Interviewer: A histidine sits in a loop just past a helix in this site on the KH-like domain of Acinetobacter baumannii GTPase Der. The binder facing it is an antibody Fv, numbered sequentially along each chain.

Target: LKVSPAKLTQILNDATDQHQPPTVQGRRIKMRYAHMGGQNPPTIVIHGNKVDKTPADYRRYLENVFRKVYKLEGTPVKIEFKTSE

Starting design: VH: EVQLVQSGAEVKKPGASVKVSCKASGYTFTDYRMHWVRQAPGQGLEWIGGIYPDDGNTIYRRKFQGRVTMTADTSTSTVYMELSSLRSEDTAVYYCARGEYGGSPYWGQGTLVTVSS VL: DVQVTQSPSSLSASVGDRVTITCRSSQSFSTTIGIDSLSWYLHKPGKAPQLLIYEADTRASGVPDRFSGSGSGTDFTLTISSLQPEDFATYYCMQYLKNRITFGQGTKVEIK

Predicted complex (target, then binder):
């Protein structure tokens, strides 16, 4: 599965608009953009502020979003977070 | 096994405050929000608010803003809901429920709070 | 503020009947991701609410297949294909949107 960064980021923005990420240490987790990382399993890399602190329930929410949008039922989807400087 | 165990029934006078506890076990406490929901006699379920235990972030239903305070103690895996300036219409069974984006499968047993003269 | 309206507010039915309960929200879920965080609960006096359906159409673990959910966007339906004695209860839909929860007013299902 190959999906453009623009499309992945659009899906991410809609997901975070539907449910905002929680705050961590008084600051909101800000998810800025996404791109594909790898294929075995399909891996989506999300960049932003404090994203490495994303709680497990929110990570599962995002995994469900991408799995459902790209019809990957029964396929593990991996989310990797990279915190911006 | 996920369990949410709430504190016992309370009887309060109007104007007082009540603090209900919800002790969680069987999962990583800081990974999930906890919501509080109540049901007054003859009424439906009503969401009061929720707390994320990791950082104490809260969202309250506007109706309760200013009267409710939710806190979490990560050392005991316990969430608290305190409701102040009690009125007779605050008489209800109060539930904690573990928040999930797909629905809330785990609920506490409920705590009856009675507000009477 | 999101408003969630259930219909009907109550109904009388017999064991074996097909029961349909509807839920309408004033605010739609996102059209792009297609995930509707709308769930259905069964509630009996003296017991905690029981999750029946989540994400509009998915049965929770251990829920009998006579319960089904459908709908999207703003309009949702819970169907009980053949009512059983244990199904007499009050049913609630619940919308979880923008980190806030809104319950419908409830539908009481009574034995005829």
């Amino acid at each position: 599965l190959k999906v453009s960064p623009a499309k992945l980021t659009q899906i991410l923005n809609d997901a975070t608009d539907q449910h905002q990420p929680p705050t961590v240490q008084g600051r909101r987790i800000k998810m800025r953009y996404a791109h594909m990382g790898g294929q075995n399993p399909p891996t989506i890399v999300i960049h932003g502020n404090k994203v490495d602190k994303t709680p497990a329930d929110y990570r599962r929410y995002l995994e469900n979003v991408f799995r459902k949008v790209y019809k990957l039922e029964g396929t593990p989807v991996k989310i990797e977070f990279k915190t911006s400087e | 096994e996920v369990q949410l165990v709430q504190s016992g029934a309370e009887v309060k006078k109007p104007g007082a405050s009540v603090k209900v506890s919800c002790k969680a076990s069987g999962y990583t406490f800081t990974d999930y929000r906890m919501h509080w929901v109540r049901q007054a006699p003859g009424q439906g379920l009503e969401w009061i608010g929720g707390i994320y235990p990791d950082d104490g972030n809260t969202i309250y239903r506007r109706k309760f803003q200013g009267r409710v305070t939710m806190t979490a103690d990560t050392s005991t895996s316990t969430v608290y809901m305190e409701l102040s300036s009690l009125r007779s219409e605050d008489t209800a069974v109060y539930y904690c429920a573990r928040g999930e984006y797909g629905g809330s499968p785990y609920w506490g047993q409920g705590t009856l709070v009675t507000v009477s003269s | 503020d999101v408003q969630v309206t259930q219909s009907p507010s109550s109904l009388s039915a017999s064991v074996g009947d097909r029961v349909t309960i509807t839920c309408r929200s004033s605010q739609s879920f996102s059209t792009t991701i297609g995930i509707d965080s709308l769930s259905w609960y069964l509630h009996k006096p003296g017991k905690a609410p029981q999750l029946l359906i989540y994400e509009a159409d998915t049965r929770a673990s251990g829920v009998p297949d006579r319960f089904s959910g459908s709908g999207s966007g703003t309009d949702f339906t819970l169907t009980i294909s053949s009512l059983q004695p244990e199904d007499f209860a009050t049913y609630y839909c619940m919308q979880y949107l923008k980190n806030r929860i809104t319950f419908g007013q409830g539908t009481k299902v009574e034995i005829k």

What do your answers rest on?

Designer: Structures and binding outcomes alike are computed, not measured. Each mutant is compared with the parent, the best design so far.

Interviewer: What does VH D31V/R33I/N57S do, in CDR-H1 and CDR-H2?

Designer: It is computed to be about neutral, so the parent stays. VH V31 still rests on target A56 and adds backbone hydrogen bonds to A56 and D57, while VH S57 bonds to the target T23 backbone. VH I33 remains peripheral. Lost VL contacts with target Q18 may offset the gains.

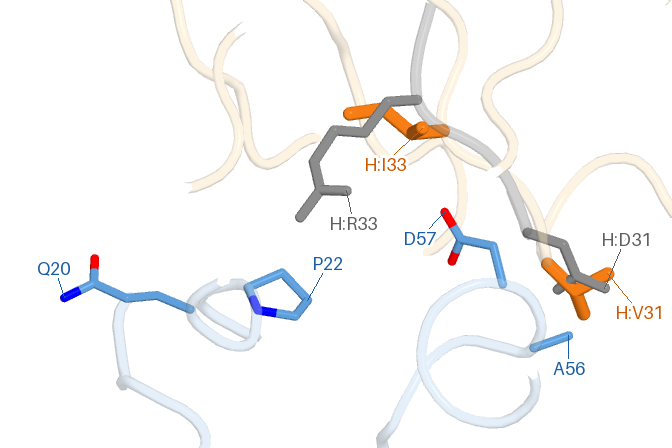
VH D31V/R33I near target P22, A56 and D57, with old side chains gray, new ones orange and target residues blue. In every panel, a dashed line is a polar contact in that particular model; the text goes by what most predictions agree on, which may be fewer bonds.

Interviewer: And VH D31W/Y101M with VL S30T?

Designer: Strongly unfavorable in the model, with no reliable pose. In the parent, VH Y101 of CDR-H3 lies against target H19, D57, Y58 and Y61. Losing that ring is a plausible cause, though it isn't isolated.

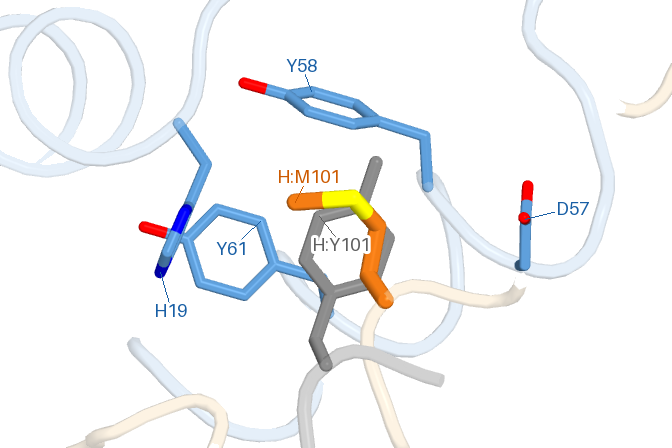
VH Y101M with target H19, D57, Y58 and Y61.

Interviewer: What about VL E55Y, in CDR-L2?

Designer: That is computed to be favorable and becomes the parent. The glutamate grazes target N64, and the tyrosine only brushes Y61 and N64, so direct contacts explain little. A new salt bridge from VL D57 to target K68 may contribute.

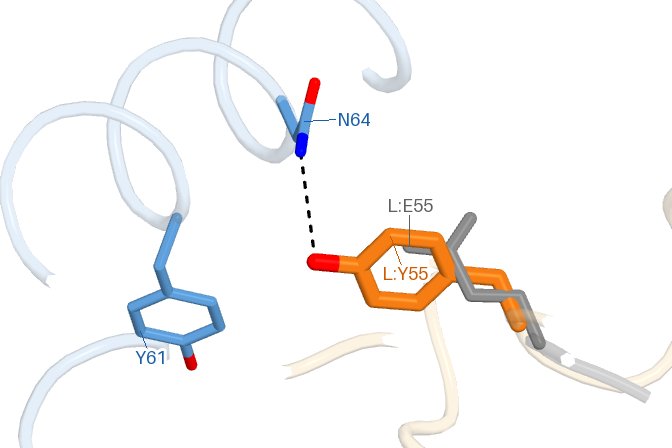
VL E55Y beside target Y61 and N64.

Interviewer: How does VH R33Q with VL Y55E/L97I fare?

Designer: The prediction is unfavorable. The restored glutamate hydrogen-bonds to target N64, but the bridge to target K68 disappears, and VL I97 in CDR-L3 loses leucine's packing on target Q18. The reversal probably accounts for some of the cost.

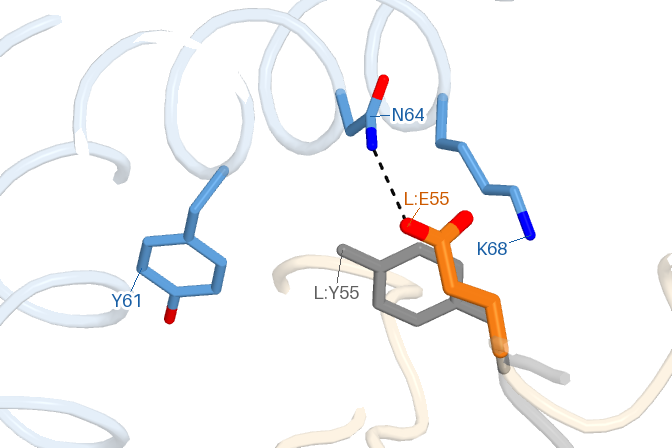
VL Y55E with target Y61, N64 and K68.

Interviewer: And VH R33F with VL S30H/Y96T?

Designer: It is computed to be unfavorable. In CDR-L1, VL H30 trades a backbone bond to target Q18 for a bond to D17 and packing along that helix. VL T96 still touches target H19 but loses its backbone bond there, while VH F33 hardly reaches the target. No single change can be blamed.

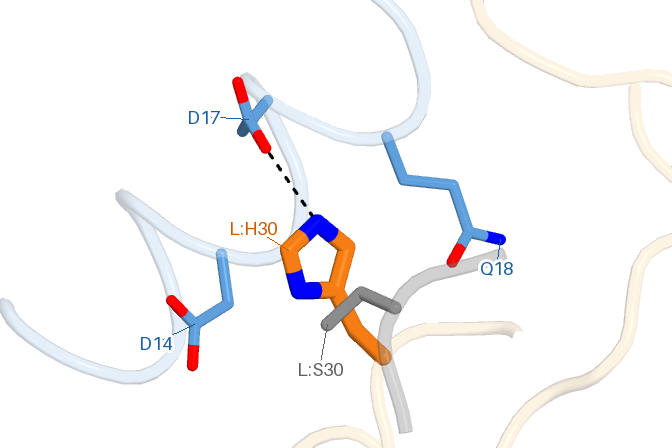
VL S30H beside target D14, D17 and Q18.

Interviewer: What happens with VH R33N and VL I35D/L97T?

Designer: The computed effect is very unfavorable, and no trustworthy pose emerges. The parent's VL I35 nestles against target N64 and V65, its backbone bonded to Q18. Burying a charge there could be costly, although the other changes may matter too.

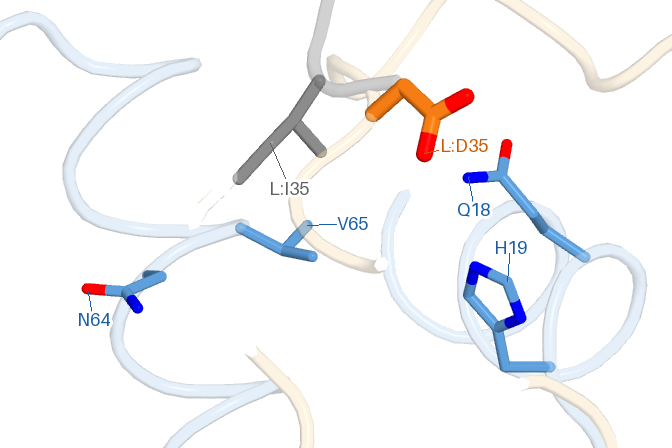
VL I35D with target Q18, H19, N64 and V65.

Interviewer: VL Y96L alone?

Designer: Computed to be roughly neutral, and not kept. Leucine still leans on target H19 without the backbone bond, suggesting that neither that bond nor the ring is essential.

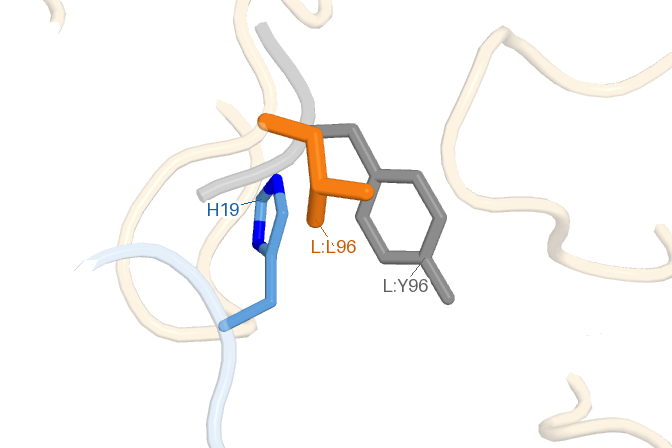
VL Y96L beside target H19.

Interviewer: And VL Y55I?

Designer: This one is predicted to be unfavorable. Isoleucine meets target K68 instead of skimming Y61 and N64, and the binder sits differently. A branched side chain may fit this spot less well than a flat ring.

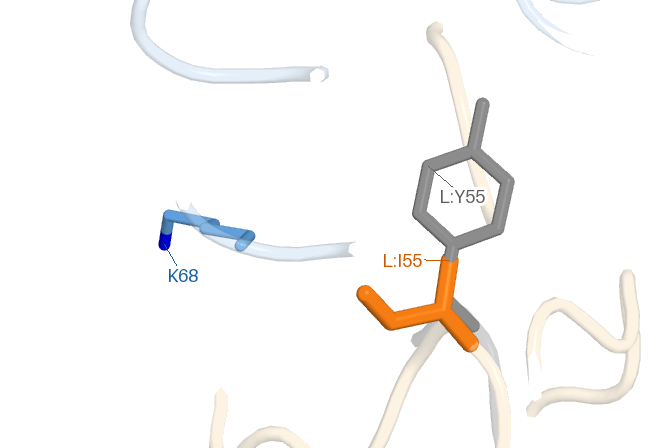
VL Y55I near target K68, with the old binder laid onto the new pose.

Interviewer: What of VL F29Q/S30H/I33W, all in CDR-L1?

Designer: The model finds little difference, so the parent stands. VL I33 covers target D14, A15, Q18 and V65, whereas tryptophan keeps D14 and reaches K7, Q10, I11 and V69. Meanwhile VL Q29 and H30 largely let go of target Q18, so contact seems to move rather than improve.

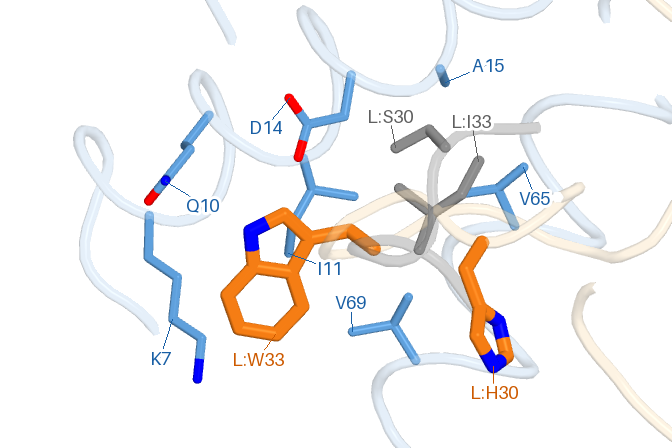
VL S30H/I33W with target K7, Q10, I11, D14 and V69.

Interviewer: How about VH R33Q/N57D/E100Q?

Designer: It is computed to be about neutral and is set aside. Where asparagine only grazes target T23, VH D57 bonds to its backbone and forms a salt bridge with target R28. Both glutamines make little or no contact, and losing the bridge to target K68 may cancel any gain.

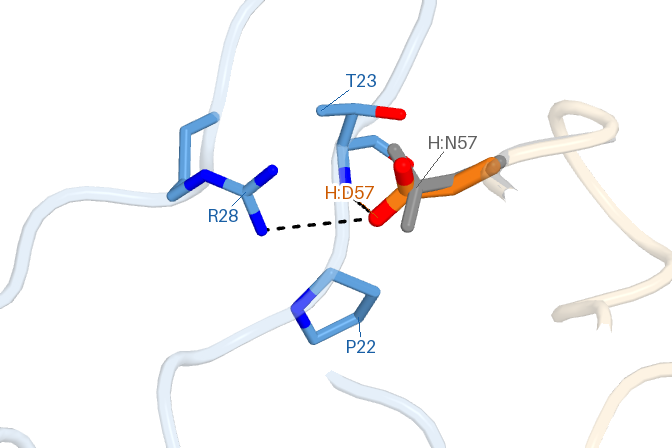
VH N57D near target P22, T23 and R28, with the old binder laid onto the new pose.

Interviewer: And VL T32K, in CDR-L1?

Designer: Slightly unfavorable, by the prediction. Threonine hydrogen-bonds to target D14, while lysine merely lies against it, despite their opposite charges. Backbone bonds from CDR-L3 to target Q18 and H19 also go. A short hydroxyl side chain probably suits this position better.

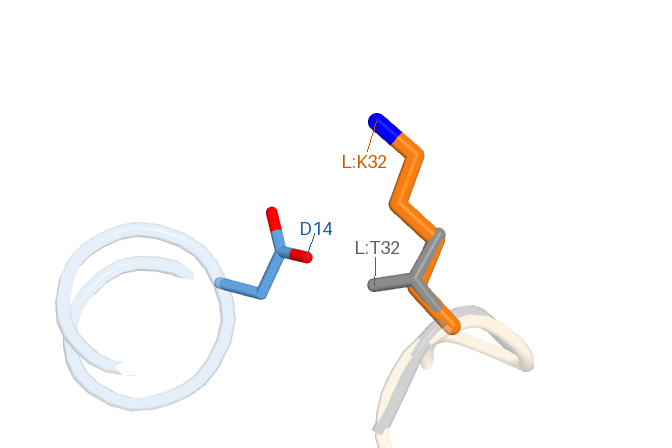
VL T32K beside target D14.

Interviewer: What does VH N57D with VL T32S/S37D give?

Designer: It is computed to be strongly favorable, and all three carry forward. VH D57 again engages target T23 and R28, VL S32 keeps the bond to target D14, and VL D37 loses serine's bond to target H19. Elsewhere, VH D31, R33 and Y52 gain hydrogen bonds to target D57. Credit belongs to the set, especially as VH N57D also appears in a neutral mutant.

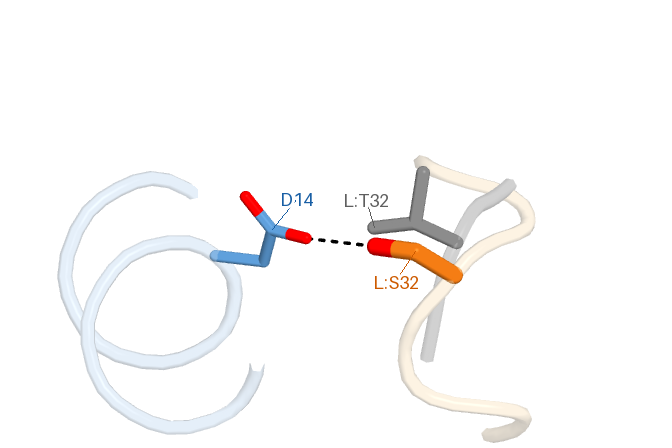
VL T32S beside target D14.

Interviewer: VL L97Y?

Designer: Its computed effect is about neutral, so leucine stays. Either side chain rests against target Q18, and the larger ring finds no new partner.

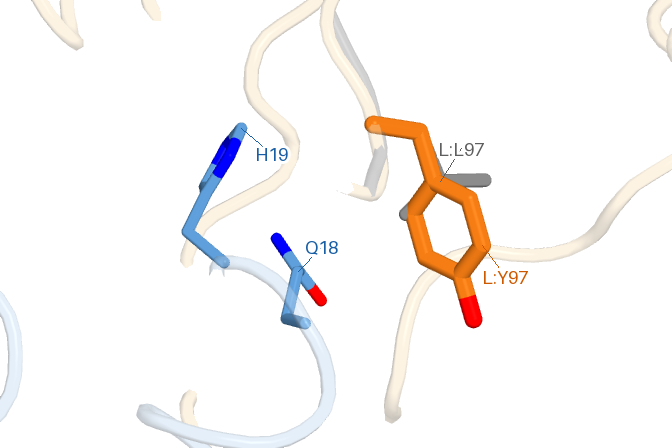
VL L97Y with target Q18 and H19.

Interviewer: And VL Y55H?

Designer: Predicted binding is essentially unchanged, and tyrosine stays. In this parent it hydrogen-bonds to target N64, which histidine only brushes. That hints that a flat ring matters more than the bond.

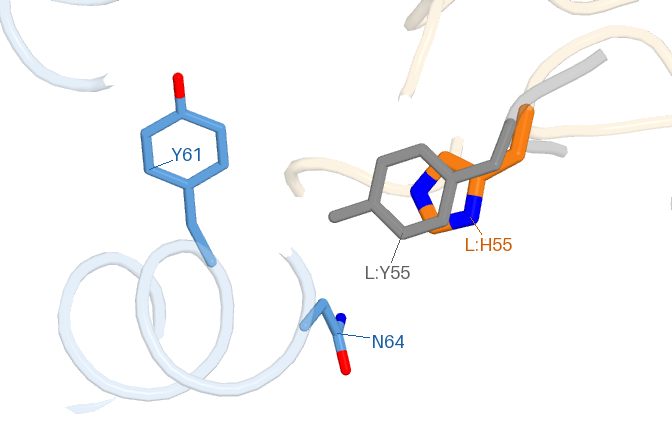
VL Y55H near target Y61 and N64.

Interviewer: What about VH Y32S/D55I with VL L97S?

Designer: It is computed to be slightly favorable and becomes the parent. In CDR-H2, VH I55 exchanges hydrogen bonds to target T23, Q25 and G26 for packing against P22, V24 and P55, a nonpolar patch that should suit isoleucine. VH S32 loses tyrosine's bond to target R60, VL S97 only skims target Q18, and the bridge to target R28 goes. The separate contributions remain unresolved.

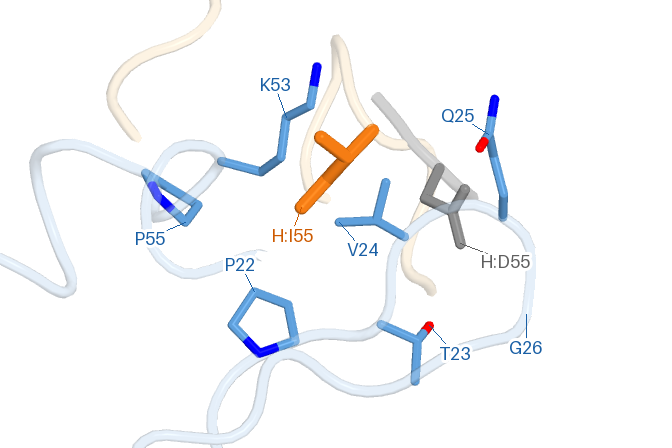
VH D55I with target P22, T23, V24, Q25, G26 and P55.

Interviewer: Which design comes out best overall?

Designer: The one carrying VH Y32S/D55I/N57D and VL T32S/S37D/E55Y/L97S. It is computed to be far more favorable than the start, with a confidently predicted interface.

Final design: VH: EVQLVQSGAEVKKPGASVKVSCKASGYTFTDSRMHWVRQAPGQGLEWIGGIYPDIGDTIYRRKFQGRVTMTADTSTSTVYMELSSLRSEDTAVYYCARGEYGGSPYWGQGTLVTVSS VL: DVQVTQSPSSLSASVGDRVTITCRSSQSFSTSIGIDDLSWYLHKPGKAPQLLIYYADTRASGVPDRFSGSGSGTDFTLTISSLQPEDFATYYCMQYSKNRITFGQGTKVEIK

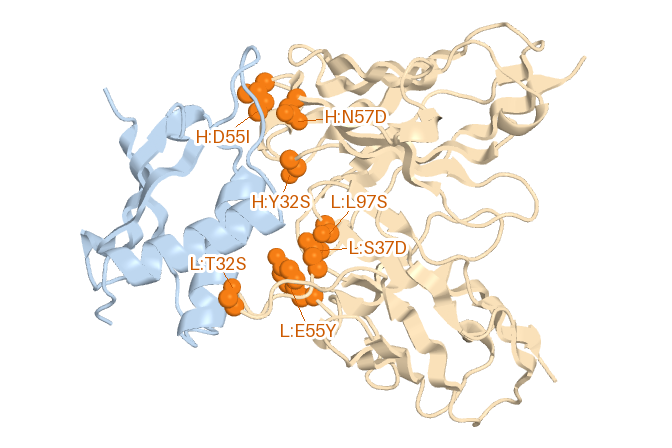
The whole final complex, with the target pale blue, the binder pale orange and side chains that differ from the start as orange spheres.

Interviewer: So what does this target want from a binder?

Designer: The predictions favor keeping aromatic VH Y101 against target H19, Y58 and Y61, and nonpolar VL I35 against target N64 and V65, though both lessons come from combined changes. They favor a small hydroxyl at VL 32 for target D14 and a flat ring at VL 55 beside target N64. CDR-L3 holds target D17 through Q20, largely by hydrogen bonds involving backbone, and tolerates leucine at VL 96 or tyrosine at VL 97.

Within their sets, aspartate at VH 57 near target T23, aspartate at VL 37 near target H19 and isoleucine at VH 55 on the nonpolar patch are also favored. The predictions argue against lysine at VL 32, glutamate or isoleucine at VL 55 and, more tentatively, a charge at VL 35 or losing the ring at VH 101.